The target is a lanthionine synthetase C-like protein from Bacteroides: MEKNGHIKLQSIANILLINIQHIDKLGLWNGKMGVILFFYHYGRYVDKSFYEDVADSLLDLVIEAVSRSAHSDSYALLSSVGIGIEYLLAQQFVESDSDDLLEDFDKYLLRGGSRASSLMQSLYMHVRKEQNILNLSGLLELKNELSPYSSMSIIEEIAQYPLTFSELAWEGLNILNQISNRE

The starting design is a 73-residue minibinder: MSKKKRKKFKKLKKEVQKEAKKIAKKYYPNYKSIDDGDDPFNDGNEIYYLLSKNPEAFEEAVEAAKKIYKKIK

This is the structural model for those sequences.
Amino acid sequence: MEKNGHIKLQSIANILLINIQHIDKLGLWNGKMGVILFFYHYGRYVDKSFYEDVADSLLDLVIEAVSRSAHSDSYALLSSVGIGIEYLLAQQFVESDSDDLLEDFDKYLLRGGSRASSLMQSLYMHVRKEQNILNLSGLLELKNELSPYSSMSIIEEIAQYPLTFSELAWEGLNILNQISNRE
Amino acid sequence: MSKKKRKKFKKLKKEVQKEAKKIAKKYYPNYKSIDDGDDPFNDGNEIYYLLSKNPEAFEEAVEAAKKIYKKIK
Repeated sequence: MEKNGHIKLQSIANILLINIQHIDKLGLWNGKMGVILFFYHYGRYVDKSFYEDVADSLLDLVIEAVSRSAHSDSYALLSSVGIGIEYLLAQQFVESDSDDLLEDFDKYLLRGGSRASSLMQSLYMHVRKEQNILNLSGLLELKNELSPYSSMSIIEEIAQYPLTFSELAWEGLNILNQISNRE
Repeated sequence: MSKKKRKKFKKLKKEVQKEAKKIAKKYYPNYKSIDDGDDPFNDGNEIYYLLSKNPEAFEEAVEAAKKIYKKIK
């Protein structure tokens, strides 16, 4: 049994839960979208709808906030949120038609055709065009390839001093992936 | 989701932060941040830092947050 991993996951979930108000950024890699992924996965892991309800509420805020500020932000932010939403659909955490849900994302992010202006926009185009099913292992590999440091940051002392809450969420996702692989 | 449900969740988030702040002040009534000079309990990182140092305070804050967020339904 993965008691050590379960204890760490519980600690991460608790830290994120009390600090939701202080997660300001929206993106997949550095903000709320990654935290949303963690809460959905953690809720599935512990079989408690409570965490999925929190994730649903956060997702609605992110979608609303991105809709209001789509003109003020880079394509990278919109792409990262869009990839996160496609991941949630692929993992069946949310039920919706991806073409309907991502209509505005497609409108802004696919306008340039195949000549994307950033790596994140190119990744969004690939995910939407190929309709690939994302899984957690692949998402973690993608994050590592995008990071200049080549590995996920790990909070040295979760109980003593917080790193960014987004980094906590991604550490939690990494632990969940390791448990899912049962190795 | 409706505008009403989003406003409710925003209120619940603020409630959780208020409870975390109250609990941090309960366990650290004389704490002052060296760099801030003002009320350190307006900084979520400071609140988390203090709560993380005391298992009883942390558990109390978590239970308060869970109770509040159960209202999402």

The site lies on the target's helices. It combines hydrophobic residues (I15, L17, I18, I20, F50, V54, L58, L61, F165) with polar ones (N14, N19, Q21, H22, S57) and acidic ones (D53, D60, E64). The binder meets it mainly with its first and third helices.

Every structure and outcome here is a model's prediction, not a lab measurement. All mutations are in the binder, and each variant is built on and compared with the working design, the best one up to that point.

The first variant is K73->L, at the binder's tail, where the lysine only grazes target D53. If we introduce it, the prediction is looser binding. The leucine rests against D53, but a hydrocarbon probably makes a poorer neighbor for that acid than a positive charge does. K73 stays.

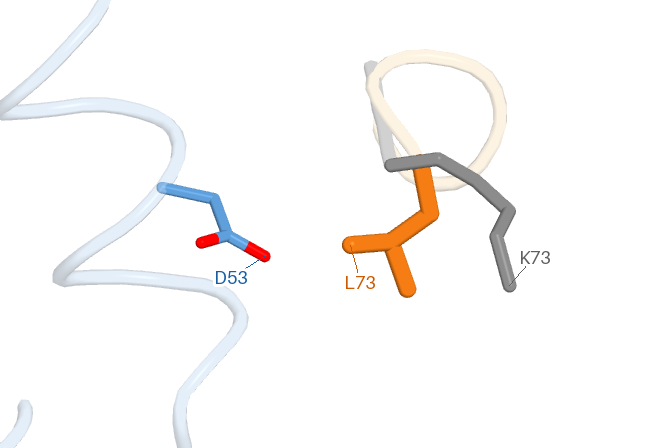
K73->L beside target D53, with the old side chain in gray, the new one in orange and target residues in blue. Throughout, dashed lines are the polar contacts of just the one model drawn; the text follows the consensus of the predictions, so the two can differ.

Next comes K10->D/A65->W. In helix 1, K10 lies against target L61, and in helix 3, A65 meets target L17 and I18. Relative to the working design, the pair seems to strongly disfavor complex formation in the model. The tryptophan hydrogen bonds to the backbone of L17 and I18, but the aspartate has no lasting contact, and helix 1 loses its touch on target I18, I20 and Q21. The big ring may push the helices apart, or the acid may sit badly near target E64. Both mutations are dropped.

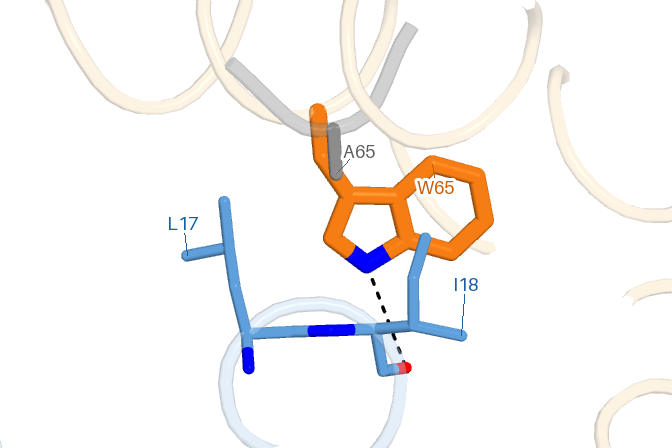
A65->W with target L17 and I18.

V62->L lengthens a helix 3 side chain that leans on target N14. As long as it is included, the binder is expected to fall far short of the working design. The leucine still meets N14, so the contacts do not explain the drop. The longer side chain may simply fit poorly, and the valine is kept.

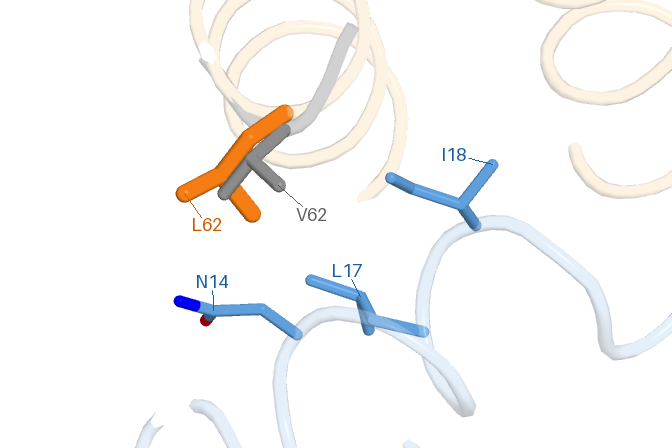
V62->L with target N14, L17 and I18.

K13->L changes a helix 1 lysine that lies against target I20 and L61. Predicted affinity after this mutation improves. The leucine keeps I20 and gives up L61, while binder Y69 trades its own I20 contact for a hydrogen bond to the backbone of target L17. An uncharged, greasy side chain probably suits this hydrophobic spot better than lysine. L13 joins the working design.

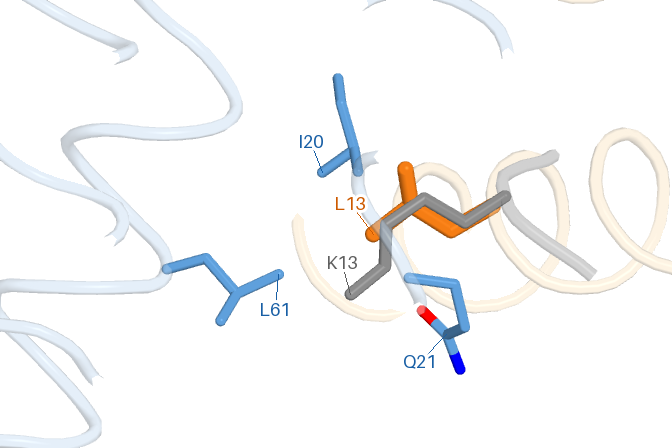
K13->L with target I20, Q21 and L61.

In R6->L/A61->D, the arginine being replaced forms a salt bridge with target D60 and touches E64, and the alanine just brushes target I18. Per the model, the pair probably impairs recognition severely. The binder can no longer be placed reliably, so there are no new contacts to read. Removing a salt bridge and putting a charge beside an isoleucine are both plausible causes, and neither mutation is kept.

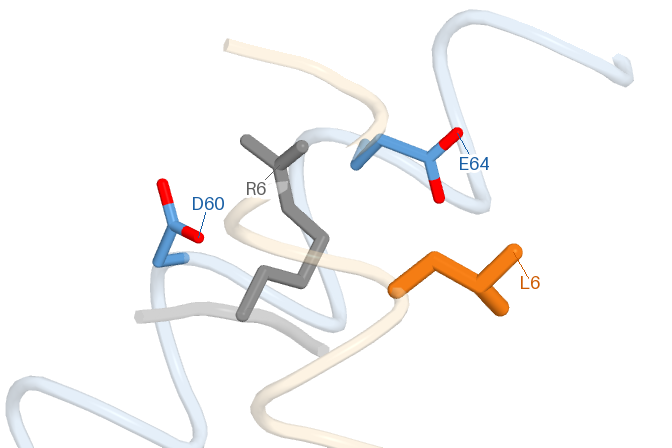
R6->L, laid onto the earlier design's pose, with target D60 and E64.

Y69->I/K70->Y alters neighbors in helix 3. Y69 touches target L17, F50 and V54 and hydrogen bonds to the L17 backbone, while K70 lies along F50. In the prediction, this variant looks like a much worse binder than the working design. The new tyrosine still meets F50, but the isoleucine loses V54 and the hydrogen bond. Binder I72 also lets go of V54, and K73 of target D53. Isoleucine may be too short to replace the ring, though either mutation could be responsible. The pair is discarded.

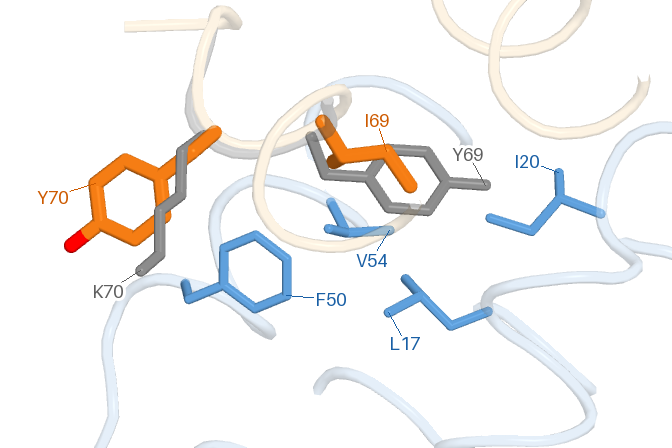
Y69->I/K70->Y with target L17, I20, F50 and V54.

K10->R swaps one long, positive side chain for another against target L61. If we introduce it, we can expect steady binding. The arginine touches L61 too, and its similar length and charge probably make it an even trade. The working design keeps lysine.

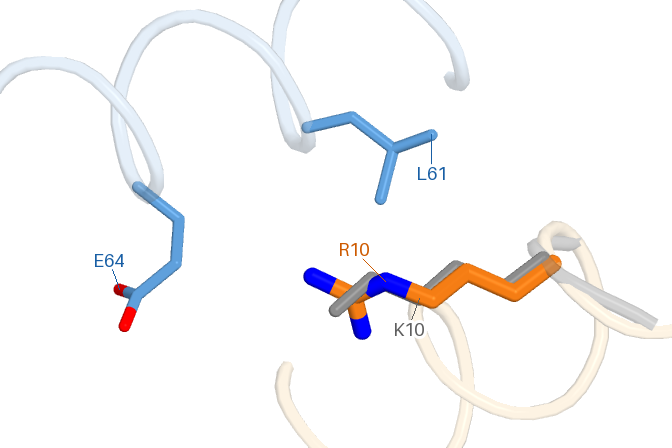
K10->R with target L61 and E64.

Q17->D/N45->I replaces a helix 1 glutamine that touches target Q21 and H22, and a helix 2 asparagine that skims target F165. Relative to the working design, the pair seems to leave modelled complex formation unaffected. The aspartate hydrogen bonds to H22 but no longer meets Q21, and the isoleucine finds no consistent partner. These look like peripheral positions, and neither mutation is adopted.

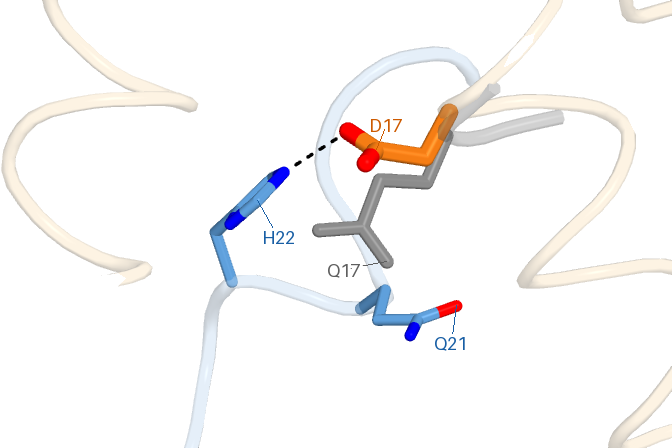
Q17->D with target Q21 and H22.

A20->N/K66->I pairs a mutation in helix 1 with one in helix 3. A20 makes no regular contact with the target, while K66 touches target L17 and F50. With both included, the binder is predicted to outbind the working design. The asparagine hydrogen bonds to the backbone of target I18, and the isoleucine sits against F50 alone. Binder Y48 picks up I18, and Y69 regains target I20 while losing its backbone hydrogen bond. The new polar link could help, as could a hydrophobic partner for F50, but the credit cannot be divided. Both mutations enter the working design.

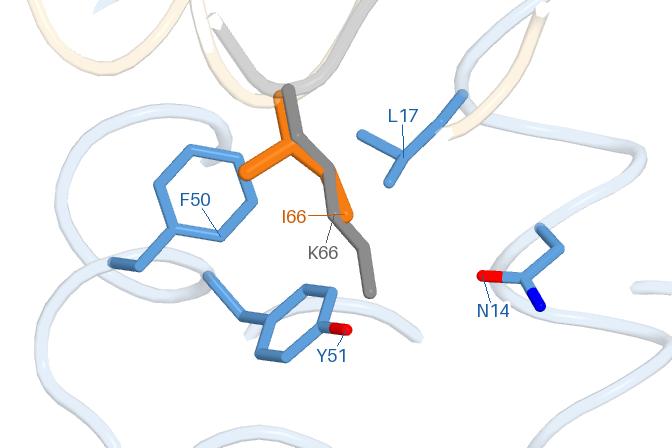
K66->I with target N14, L17, F50 and Y51.

L13->V/Q17->E returns to helix 1, where L13 rests on target I20 and Q17 now only brushes target Q21 and H22. Computed affinity after these mutations is essentially unchanged. The valine touches I20 and Q21, and the glutamate meets Q21 and hydrogen bonds to H22. Unless the two effects cancel, position 13 appears to accept a smaller hydrophobic residue. L13 and Q17 remain.

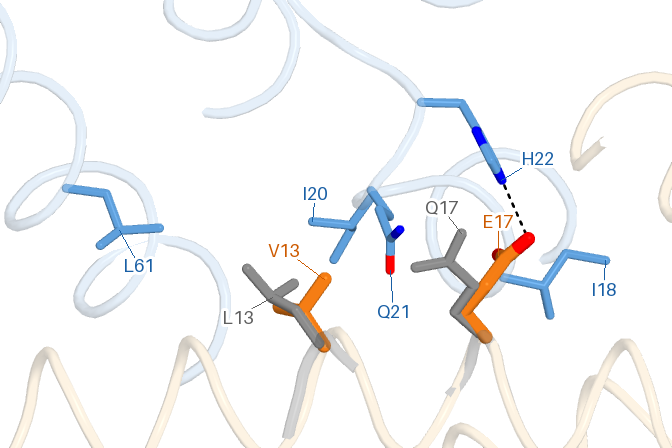
L13->V/Q17->E with target I18, I20, Q21, H22 and L61.

K10->R comes up again in the updated working design, whose lysine still lies against target L61. Per the model, it probably leaves recognition as it was. This time the arginine adds a salt bridge with target E64, but it also comes close to the positive target R68. Attraction and repulsion may offset each other, though the swap was also neutral without either. K10 stays.

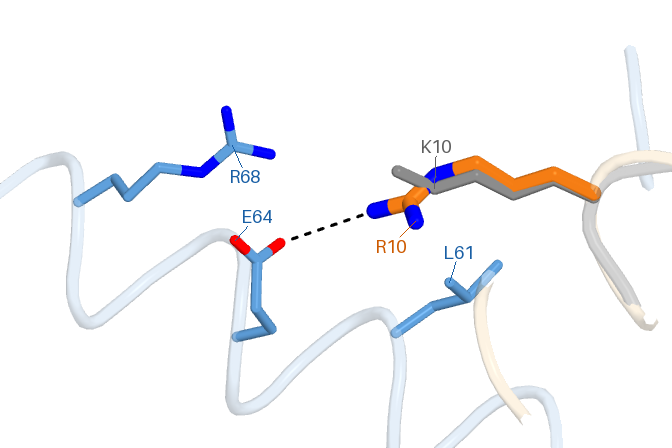
K10->R with target L61, E64 and R68.

Q17->D now appears alone, replacing the glutamine that lightly touches target Q21 and H22. The variant looks like neither a better nor a worse binder in the prediction. The aspartate meets Q21 and again hydrogen bonds to H22. That bond may do little more than replace bonds to water, and the glutamine is retained.

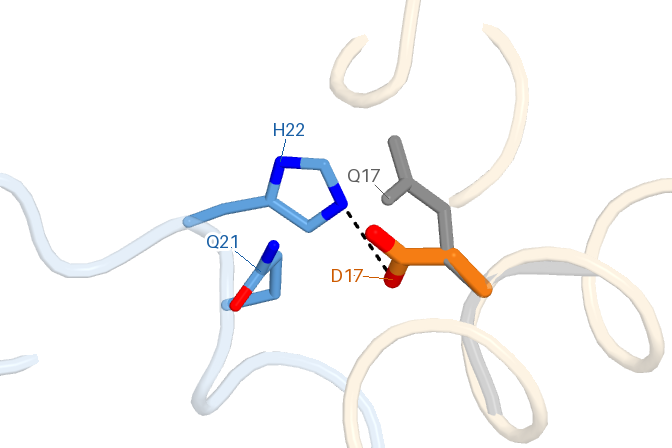
Q17->D with target Q21 and H22.

A65->L enlarges the helix 3 alanine, which at this stage just grazes target L17 and I18. If we introduce it, the model points to far looser binding, and it finds no dependable placement for the binder. Leucine matches those neighbors chemically, so size is the likely problem. That would also fit the earlier variant containing tryptophan here: a light contact need not mean spare room. A65 stays.

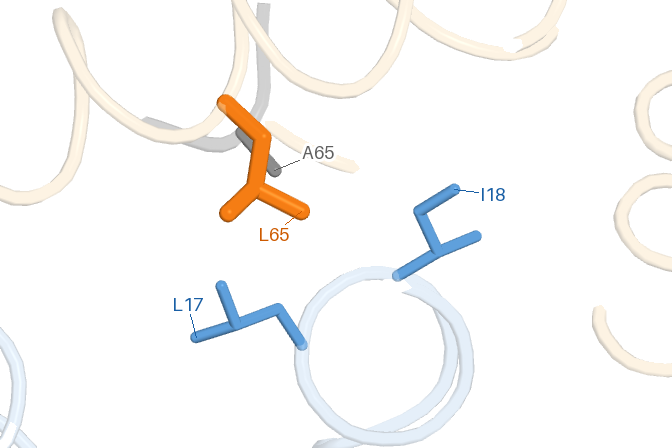
A65->L with target L17 and I18.

F58->Q/V62->S makes two helix 3 residues polar. F58 covers target N14, I15 and I18, and V62 touches N14. Relative to the working design, the pair is predicted to disfavor complex formation. The binder shifts position. The glutamine hydrogen bonds to target S11 and gives up I18, which the serine now touches, and binder Y48 loses target I18, N19 and F165. One hydrogen bond probably cannot make up for the lost hydrophobic cover, and the pair is set aside.

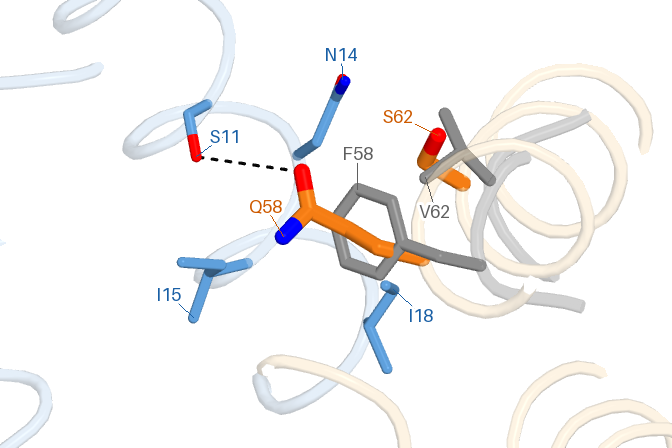
F58->Q/V62->S with target S11, N14, I15 and I18.

In Y69->W/I72->K, the tyrosine being replaced spans target L17, I20, F50 and V54, and the isoleucine touches target D53 and V54. With these mutations, the binder is expected to underperform the working design by a wide margin. The model cannot settle on a bound arrangement. Tryptophan may not fit the tyrosine's space, or lysine may suit V54 poorly despite the acid next door. Neither is carried forward.

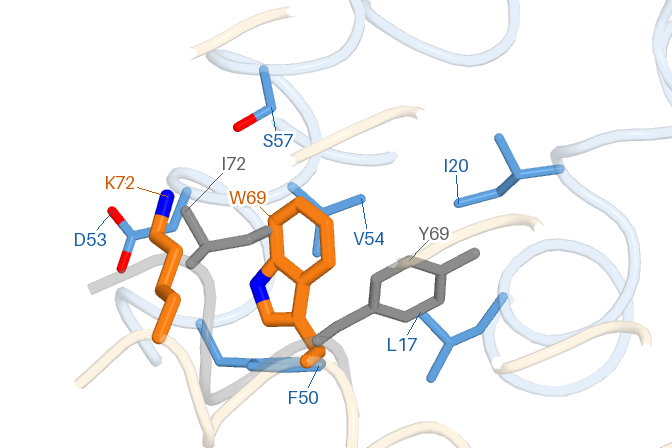
Y69->W/I72->K with target L17, I20, F50, D53, V54 and S57.

F58->R/V62->H again replaces the ring over target N14, I15 and I18 and the valine beside N14. Predicted affinity after these mutations is reduced. The arginine keeps only I15, and the histidine hydrogen bonds to N14. Binder S52 gains a hydrogen bond to target N19, but Y48 loses I15, I18 and N19. As with the earlier pair here, new polar bonds seem a poor exchange for hydrophobic contact. The working design stands.

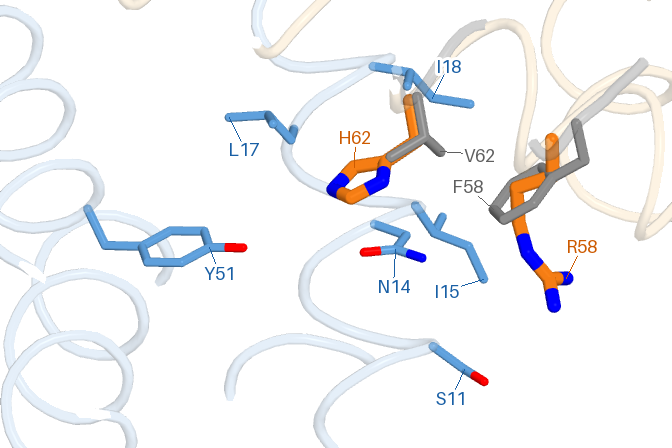
F58->R/V62->H with target S11, N14, I15, L17, I18 and Y51.

The best design overall carries K13->L/A20->N/K66->I. It is predicted to bind better than the start, with a confidently modelled interface.

Its sequence is: MSKKKRKKFKKLLKEVQKENKKIAKKYYPNYKSIDDGDDPFNDGNEIYYLLSKNPEAFEEAVEAAIKIYKKIK

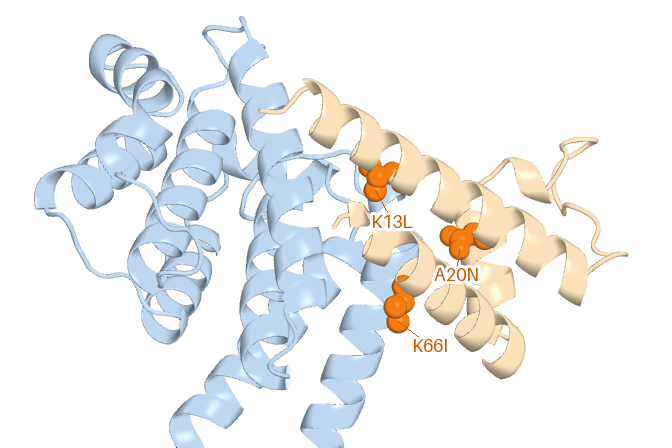
The whole final complex, with the target in pale blue, the binder in pale orange and side chains that differ from the start as orange spheres.

For this target, the predictions favor hydrophobic cover of the right size. Binder F58 and Y48 lie over target I15 and I18, F9 meets target L58 and L61, and Y69 and I72 cover the patch around target V54. Position 13 prefers leucine to lysine against target I20. I66 against target F50 and N20, bonded to the backbone of target I18, are favored as a pair.

Positive side chains appear to suit the acidic residues, with binder R6 bridging to target D60 and K73 to target D53. Binder position 10 takes lysine or arginine, and position 17 tolerates glutamine or an acid, with no gain from bonding to target H22.

The clearest things to avoid are growing binder A65 or V62 to leucine and replacing K73 with leucine. Variants that replace R6, F58, Y69 or I72 are also disfavored, though each carries a second mutation. Above all, the predictions favor preserving the close hydrophobic fit over trading it for extra bulk or hydrogen bonds.